Mutations in a nanobody against an Actinomycetes Ltp-like protein

The target was the putative host cell surface-exposed lipoprotein Ltp-like HTH region domain-containing protein from Actinomycetes.

Target sequence: MGRPPPGDVHTLLDDIGAEESEADKVPIEWQNALTKADRYANRQHMSQARLYRQLTSDVGEGFTEEAAQYAIENVNADWNANALVKARNYQERQAMSVDRIYRQLTSEHGEGFTPEQAQYAIDNL

Starting nanobody (VHH), numbered sequentially along the chain: DVQLQASGGGSVQAGGSLRLSCVASQNVFTNRLSGWYRQVPGSQRERVALILKDATIYAGSVEGRFTISRDNAKNSIYLQMNNLKPEDSAVYYCRALYGKEYWGQGTQVTVSS

Predicted structure:
């Protein structure tokens, strides 16, 4: 037994002139993903790759890929600056060598920054 | 509507290399999530590599051997596959998330011992 198609309640609400208000609504899940993305990126200084994993992982936030894409597209974050914060913490708090910091910044099991972002961090320690 | 055309598969010996290409009919890859997936018959399709606005993510089994890249001018993404192993044998699919998801038709990769 089929269930009715999802999502057509808006057909009754979408008369002429209401389209802009419906197009302006971002699903609450996507809004929440962006809120979390801001905190992870700007308070915890995550890389974009680590942020994506945190937003979509079942043991993390569990958002849909669509919500995570929206969050990544719209979060106001400076990934180079985040890499630099992490690099300085490794150097100052854990006494890591520059070579070890680079590996930690780029490792998928570490911080997950791109080589370019990690190099920016090293160049600005 | 968006169409993705995957190519570059083939047969190689273990240790060999292949480069997969995925060309889109329009600009769907710039600053957006896309990637490569693979499927062995009888198994679920698994994620191999993703490219985000400013980052890449790899499955652990391919990290260090595979590289995803994007060429916005050619509406294309690529997967460079080095040091191939028999367990990399699969049909490889490209995917774009552009309002909704779009899939390429797949390209077969076969790696012999």
């Amino acid at each position: 037994m089929g269930r009715p198609p999802p999502g057509d309640v808006h057909t009754l609400l979408d008369d002429i002139g209401a389209e802009e208000s419906e197009a302006d609504k971002v699903p609450i899940e996507w809004q929440n993903a962006l809120t979390k993305a801001d905190r992870y990126a700007n308070r915890q200084h995550m890389s974009q790759a680590r942020l994506y994993r945190q937003l979509t992982s079942d043991v993390g936030e569990g958002f849909t890929e669509e919500a995570a894409q929206y969050a990544i597209e719209n979060v106001n974050a400076d990934w180079n600056a985040n890499a630099l914060v992490k690099a300085r913490n490794y150097q100052e708090r854990q006494a890591m060598s520059v070579d070890r910091i680079y590996r930690q910044l780029t490792s998928e099991h570490g911080e997950g920054f791109t080589p370019e972002q990690a190099q920016y961090a090293i160049d600005n320690l | 509507d968006v169409q993705l055309q995957a190519s570059g598969g083939g047969s190689v010996q273990a240790g060999g290399s292949l480069r997969l290409s995925c060309v889109a009919s329009q600009n769907v890859f710039t600053n957006r999530l896309s990637g490569w997936y693979r499927q062995v018959p009888g198994s679920q399709r698994e994620r191999v590599a993703l490219i985000l606005k400013d980052a890449t993510i790899y499955a652990g089994s391919v990290e260090g051997r595979f590289t995803i890249s994007r060429d916005n001018a050619k509406n294309s993404i690529y997967l460079q596959m080095n040091n191939l192993k028999p367990e990399d044998s699969a049909v490889y699919y490209c995917r774009a998330l552009y309002g909704k998801e779009y899939w390429g038709q797949g390209t077969q990769v076969t790696v012999s011992s």

All structures and binding effects here were computed, and it would take experiments to confirm them.

The first mutant combined R32H, R95K and L97R. Binder R32 in CDR1 lay against target Q69 and formed a salt bridge with target E73. In CDR3, R95 paired with target E65, and L97 rested on target E65, E66 and Q69. With these mutations, the binder was predicted to grip the target far worse. It could not be placed reliably, possibly because both salt bridges and the leucine packing were disturbed. The starting design was kept.

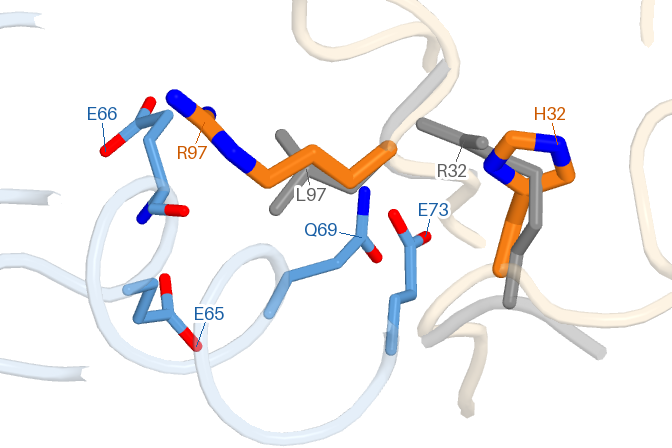
L97R and R32H overlaid on the earlier pose near target E65, E66, Q69 and E73, with old side chains gray, new ones orange and target residues blue. Each close-up shows one of several predicted models, with close polar atoms joined by dashes; a bond that most other predictions lack is treated as absent in the text.

The next mutant carried D54K in CDR2, where D54 had backbone hydrogen bonds with target Q48 and Q117 and touched target W79. By the model's reckoning, this variant was a much weaker binder than the starting design. Its contacts were uncertain, but the result suggested that a long, positive side chain did not suit this spot.

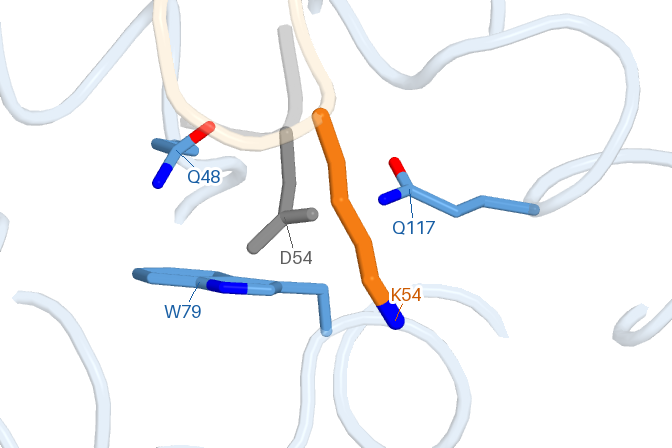
D54K beside target Q48, W79 and Q117.

L33H, A55S and I57Y were tried together. Binder L33 in CDR1 lay against target Y52, with a backbone hydrogen bond to target Q69. In CDR2, A55 touched target Q48 and A49, and I57 covered target A49, Y52 and R53. For this binder, the combination greatly hindered predicted binding, and no dependable complex emerged. Larger or more polar side chains may have fitted poorly around target A49 and Y52.

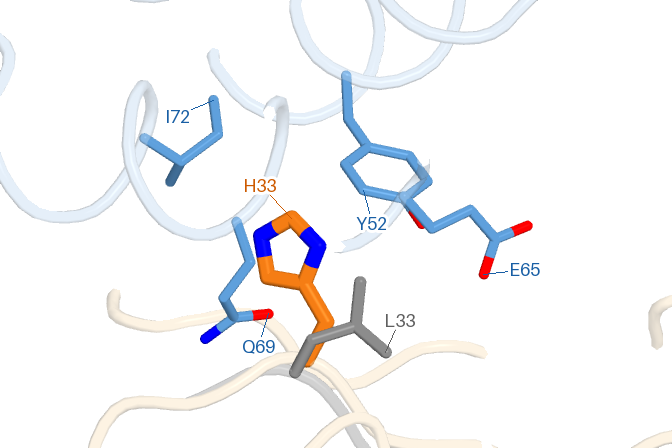
L33H with target Y52, E65, Q69 and I72.

L97R was then tried alone, replacing the leucine that lay across target E65, E66 and Q69 and shared a backbone hydrogen bond with that glutamine. With L97R, the binder's modelled grip was far worse, and its position was unresolved. The nearby glutamates were evidently not enough to favor arginine, perhaps because the site needed leucine's compact, nonpolar shape. This mutation could have been sufficient to explain the first mutant's loss.

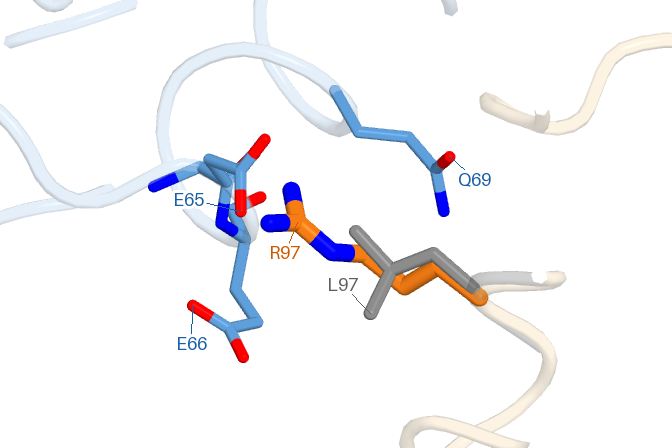
L97R overlaid on the earlier pose, with target E65, E66 and Q69.

Another mutant combined L33E, L50Y and D54S. Binder L33 and the CDR2 residue L50 both touched target Y52, while D54 met target Q48, W79 and Q117. The model rated this variant a far weaker binder than the starting design and gave it no clear placement. A charge in place of a leucine beside the tyrosine ring may have been costly, though its effect could not be separated from the others.

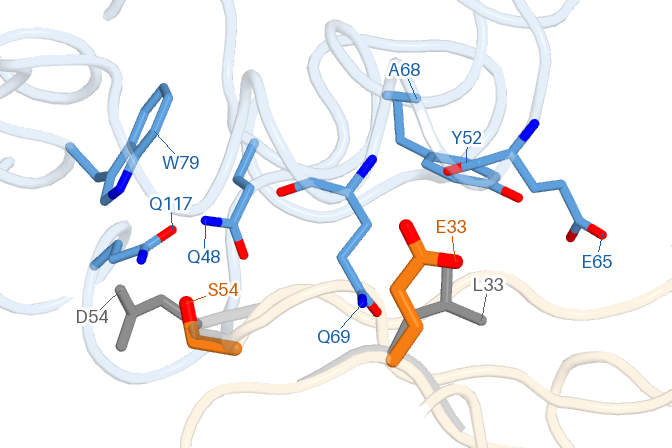
D54S and L33E overlaid on the earlier pose, near target Q48, Y52, Q69, W79 and Q117.

L52M, D54P and R95V came next. Binder L52 in CDR2 sat against target Q48 and Y52, D54 had backbone hydrogen bonds with target Q48 and Q117, and R95 paired with target E65. These mutations were predicted to hinder binding severely, and the new contacts could not be assigned. Proline may have distorted the loop backbone, and valine could not supply a salt bridge.

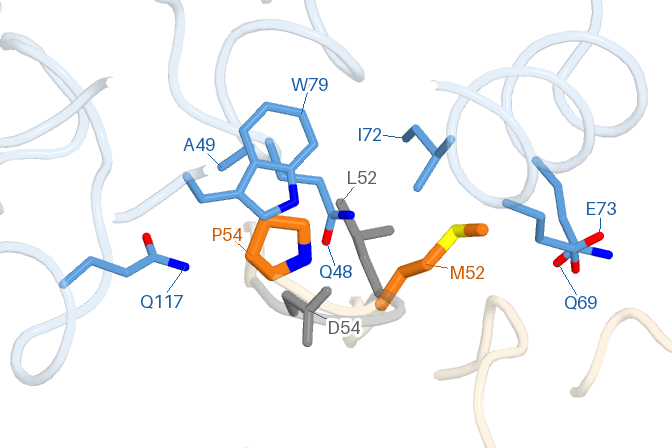
L52M and D54P overlaid on the earlier pose, near target Q48, A49, I72, W79 and Q117.

L52W changed only the binder leucine lying against target Q48 and Y52. With this mutation, the binder was expected to hold the target much less well than the starting design did. No trustworthy arrangement was found. Since tryptophan is also hydrophobic, its bulk and shape were the likely problem.

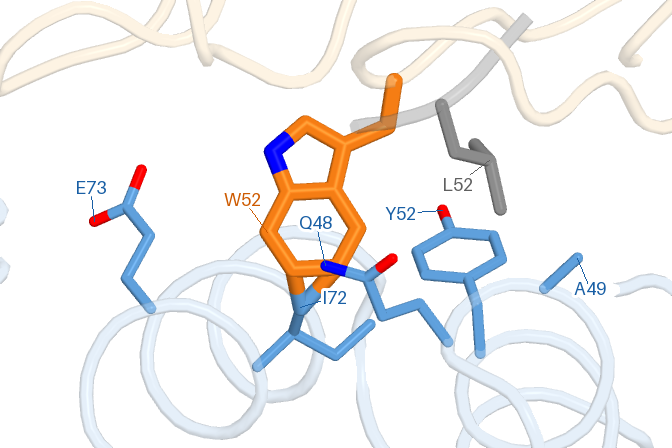
L52W among target Q48, A49, Y52, I72 and E73.

D54L, A55N and L97N altered residues with backbone hydrogen bonds: D54 to target Q48 and Q117, A55 to target Q48, and L97 to target Q69. By the model's estimate, this was a much weaker binder than the starting design, with no settled orientation. Backbone bonds depend on the adjoining side chains fitting, and asparagine may have been too large at binder position 55 or too polar at 97.

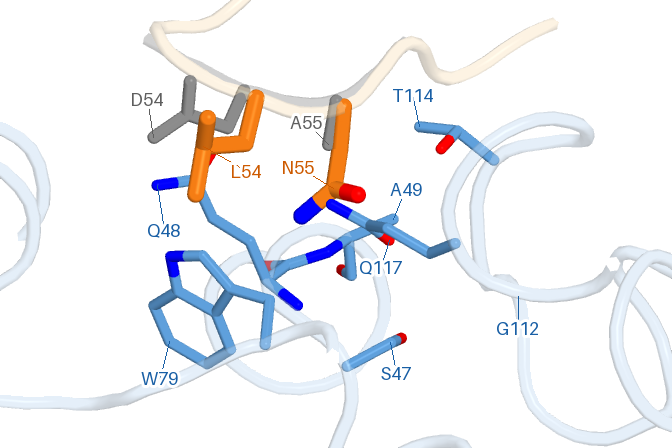
A55N and D54L overlaid on the earlier pose, near target Q48, A49, W79, T114 and Q117.

The following mutant carried N31K, L33S and I57F. Binder N31 in CDR1 only grazed target E73, whereas L33 touched target Y52 and I57 spanned target A49, Y52 and R53. For this binder, the set sharply reduced computed binding and left the interface undefined. Serine may have offered too little nonpolar surface, or phenylalanine too much bulk.

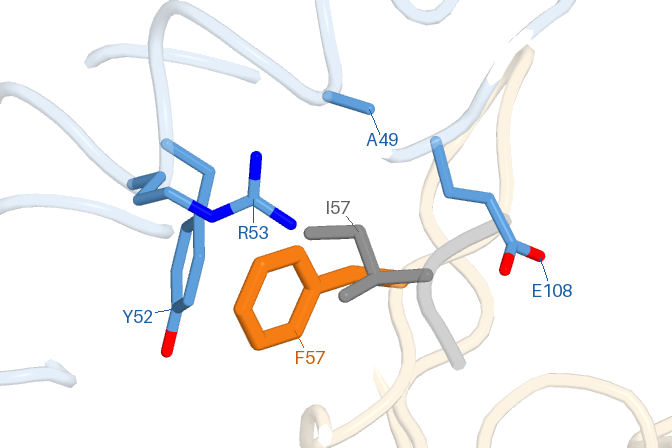
I57F near target A49, Y52, R53 and E108.

L50Y was then made by itself, at a binder leucine touching target Y52. With L50Y, the predicted grip was far worse, and the binder could not be positioned with confidence. The larger ring and its hydroxyl probably did not fit the leucine's space, which could also have accounted for the earlier triple mutant containing it. The starting design remained the best design so far.

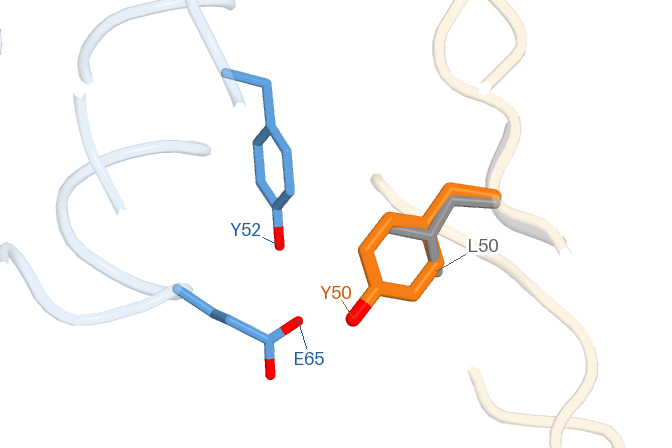
L50Y overlaid on the earlier pose, with target Y52 and E65.

S34A, D54E and K100R were tried together. Binder S34 in CDR1 and K100 in CDR3 had no lasting contact with the target, while D54 met target Q48, W79 and Q117. By the model's reckoning, this variant was a stronger binder than the best design so far, and all three mutations were carried forward. E54 kept the backbone hydrogen bond to target Q48 but lacked the other contacts, and A34 and R100 still made no consistent ones. The contacts did not explain the gain, and no single mutation could be credited.

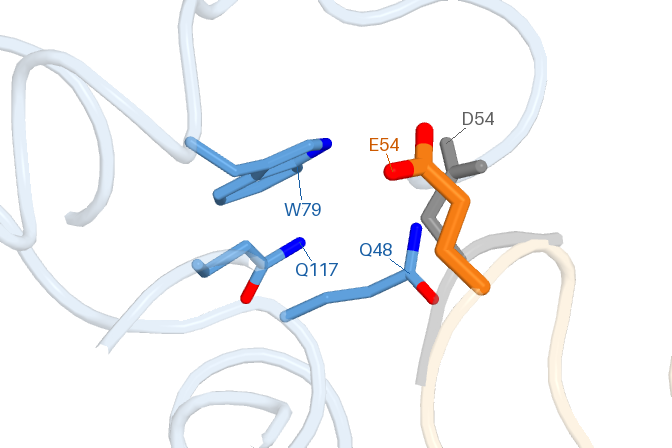
D54E beside target Q48, W79 and Q117.

On that new background came E54D, I57L and R95A. Binder E54 had its backbone bond with target Q48, I57 covered target A49, Y52 and R53, and R95 paired with target E65. The combination greatly hindered predicted binding and yielded no reliable complex. Aspartate had been tolerated in the starting design, so removing the salt bridge or changing the branching at binder position 57 seemed likelier causes.

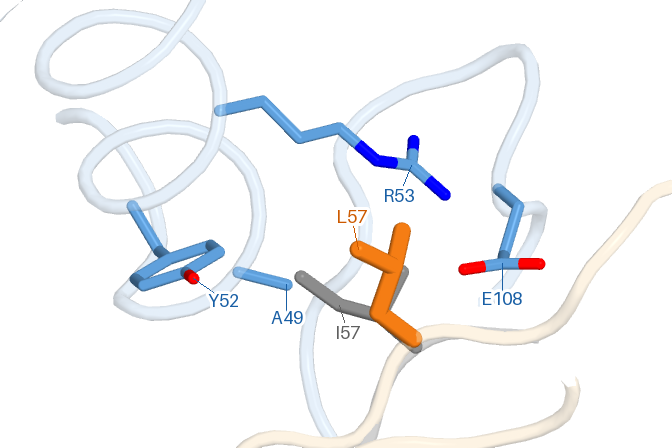
I57L overlaid on the earlier pose, near target A49, Y52, R53 and E108.

L33P, L52D and A55L changed binder residues that together lay against target Q48, A49 and Y52. With these mutations, the binder was modelled as gripping far worse than the best design so far, and its placement was doubtful. Proline might have disturbed the backbone bond to target Q69, aspartate might have buried a charge, and leucine might have overfilled the alanine's space.

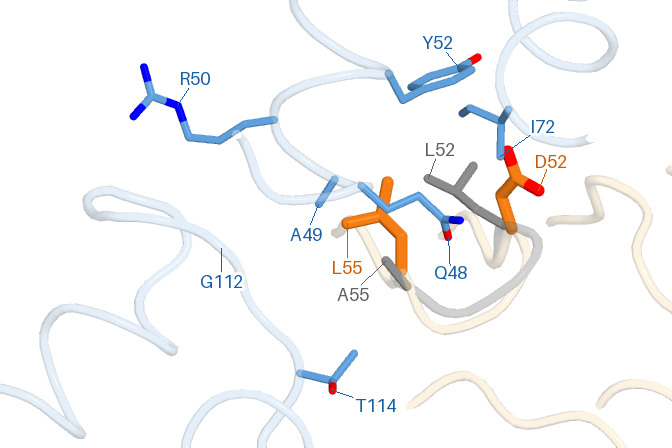
A55L and L52D overlaid on the earlier pose, near target Q48, A49, Y52, I72 and T114.

The next mutant carried Y58H in CDR2, where Y58 had a backbone hydrogen bond with E108 in a target loop. The model rated this variant a stronger binder than the best design so far, and Y58H was carried forward. H58 kept the backbone bond and added a hydrogen bond to target E108, while binder framework residue E63 gained one to target H109. The smaller ring probably put a hydrogen-bonding group within reach of the glutamate and improved the fit to that loop.

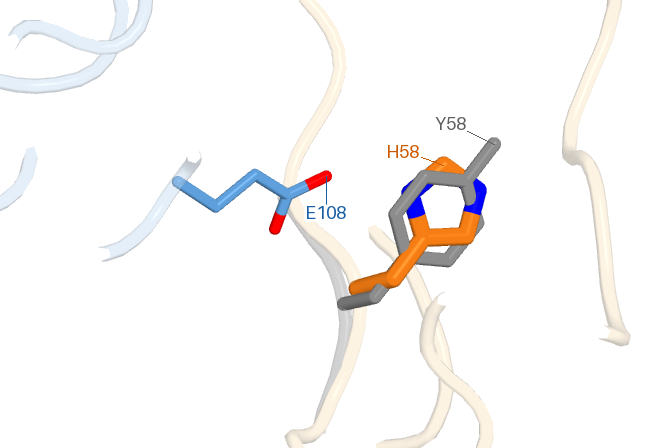
Y58H beside target E108.

R32K, L50E and I57V followed. Binder R32 met target Q69 and E73, L50 touched target Y52, and I57 spanned target A49, Y52 and R53. For this binder, the mutations badly hindered computed binding, and no contacts could be read with confidence. A charge beside target Y52 was a plausible cause, although the two conservative swaps also shortened contacting side chains.

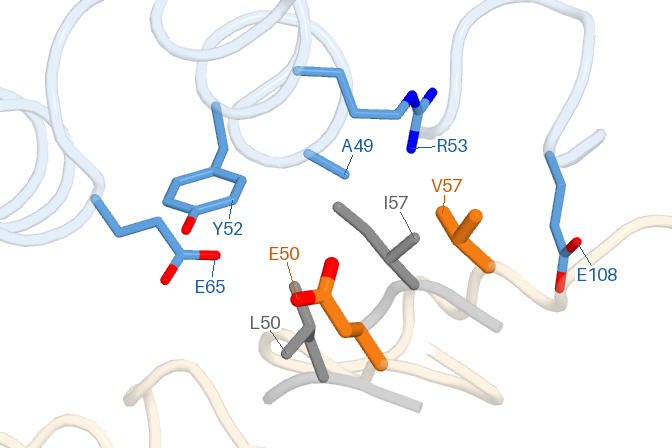
I57V and L50E near target A49, Y52, R53, E65 and E108.

L52T, K53Y and E54Y changed a continuous stretch of CDR2. Binder L52 rested on target Q48 and Y52, and K53 brushed target Q48, I72 and E73. In the best design so far, E54 had a hydrogen bond to target Q117 as well as its backbone bond to target Q48. With these mutations, the expected grip was far worse and the pose unclear. Two aromatic rings may have crowded the loop as it lost leucine packing and an acidic group.

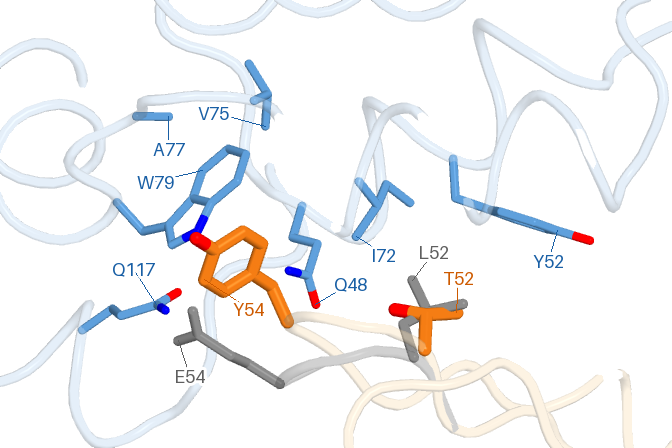
E54Y and L52T overlaid on the earlier pose, near target Q48, Y52, I72, W79 and Q117.

Another mutant combined K53T, I57R and L97T. Binder K53 made only glancing contacts, but I57 lay on target A49, Y52 and R53, and L97 on target E65, E66 and Q69. By the model's estimate, it bound much more weakly than the best design so far, without a well-defined position. The new arginine may have been repelled by target R53, and threonine may have covered too little of the leucine's site.

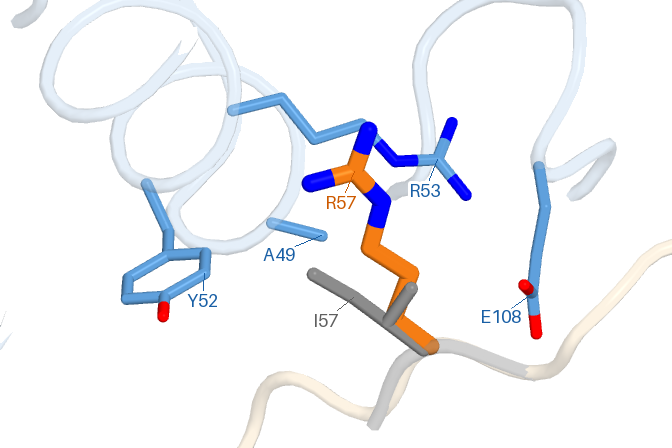
I57R overlaid on the earlier pose, near target A49, Y52, R53 and E108.

E54D, A55G and H58Y restored two starting residues and removed a methyl group. Binder E54 had bonded with target Q48 and Q117, A55 had nestled against target Q48 and A49, and H58 had bonded with target E108. The combination strongly hindered predicted binding, gave no credible pose and was not kept. The reversions may have undone earlier gains, while glycine may have lost packing and loosened the loop.

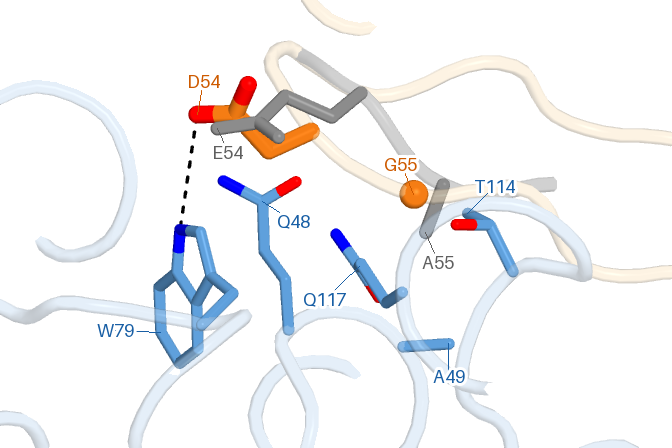
E54D and A55G with target Q48, A49, W79, T114 and Q117.

The best design overall carried S34A, D54E, Y58H and K100R. It was predicted to bind far better than the starting design, with moderate confidence in its modelled interface.

Final sequence: DVQLQASGGGSVQAGGSLRLSCVASQNVFTNRLAGWYRQVPGSQRERVALILKEATIHAGSVEGRFTISRDNAKNSIYLQMNNLKPEDSAVYYCRALYGREYWGQGTQVTVSS

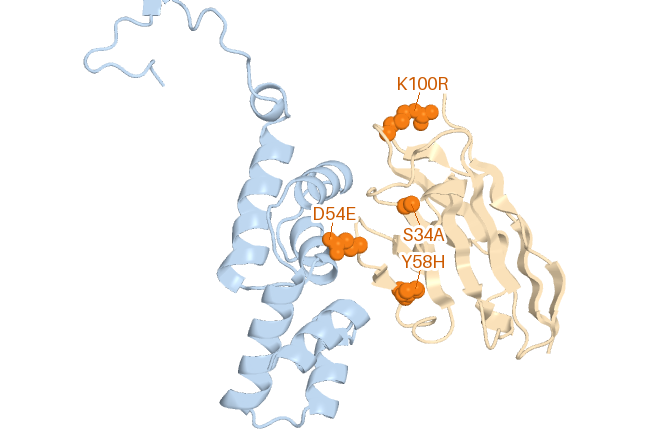
The final complex, with the target pale blue, the binder pale orange and side chains that differ from the start as orange spheres.

The predictions favored a binder with closely fitted aliphatic side chains against the target's helices. Binder L33, L50, L52 and I57 gathered around target Y52, the small A55 sat against target Q48 and A49, and L97 covered target E65, E66 and Q69. Backbone hydrogen bonds to target Q48 and Q69 accompanied this packing.

Around that core, the favored design had arginines facing target glutamates: binder R32 with target E73, and binder R95 and framework R47 with target E65. It also had an acidic residue at binder position 54, near target Q48 and Q117, and histidine at 58 to bond with target E108, with binder E63 reaching target H109. Y58H was the only mutation shown to improve predicted binding by itself.

The clearest things to avoid were larger aromatic residues at binder positions 50 and 52 and positive ones at 54 and 97, since L50Y, L52W, D54K and L97R each caused a large predicted loss alone. Binder R32, L33, A55, I57 and R95 were changed only in combinations, all unfavorable, so the predictions supported keeping them without establishing how much each mattered.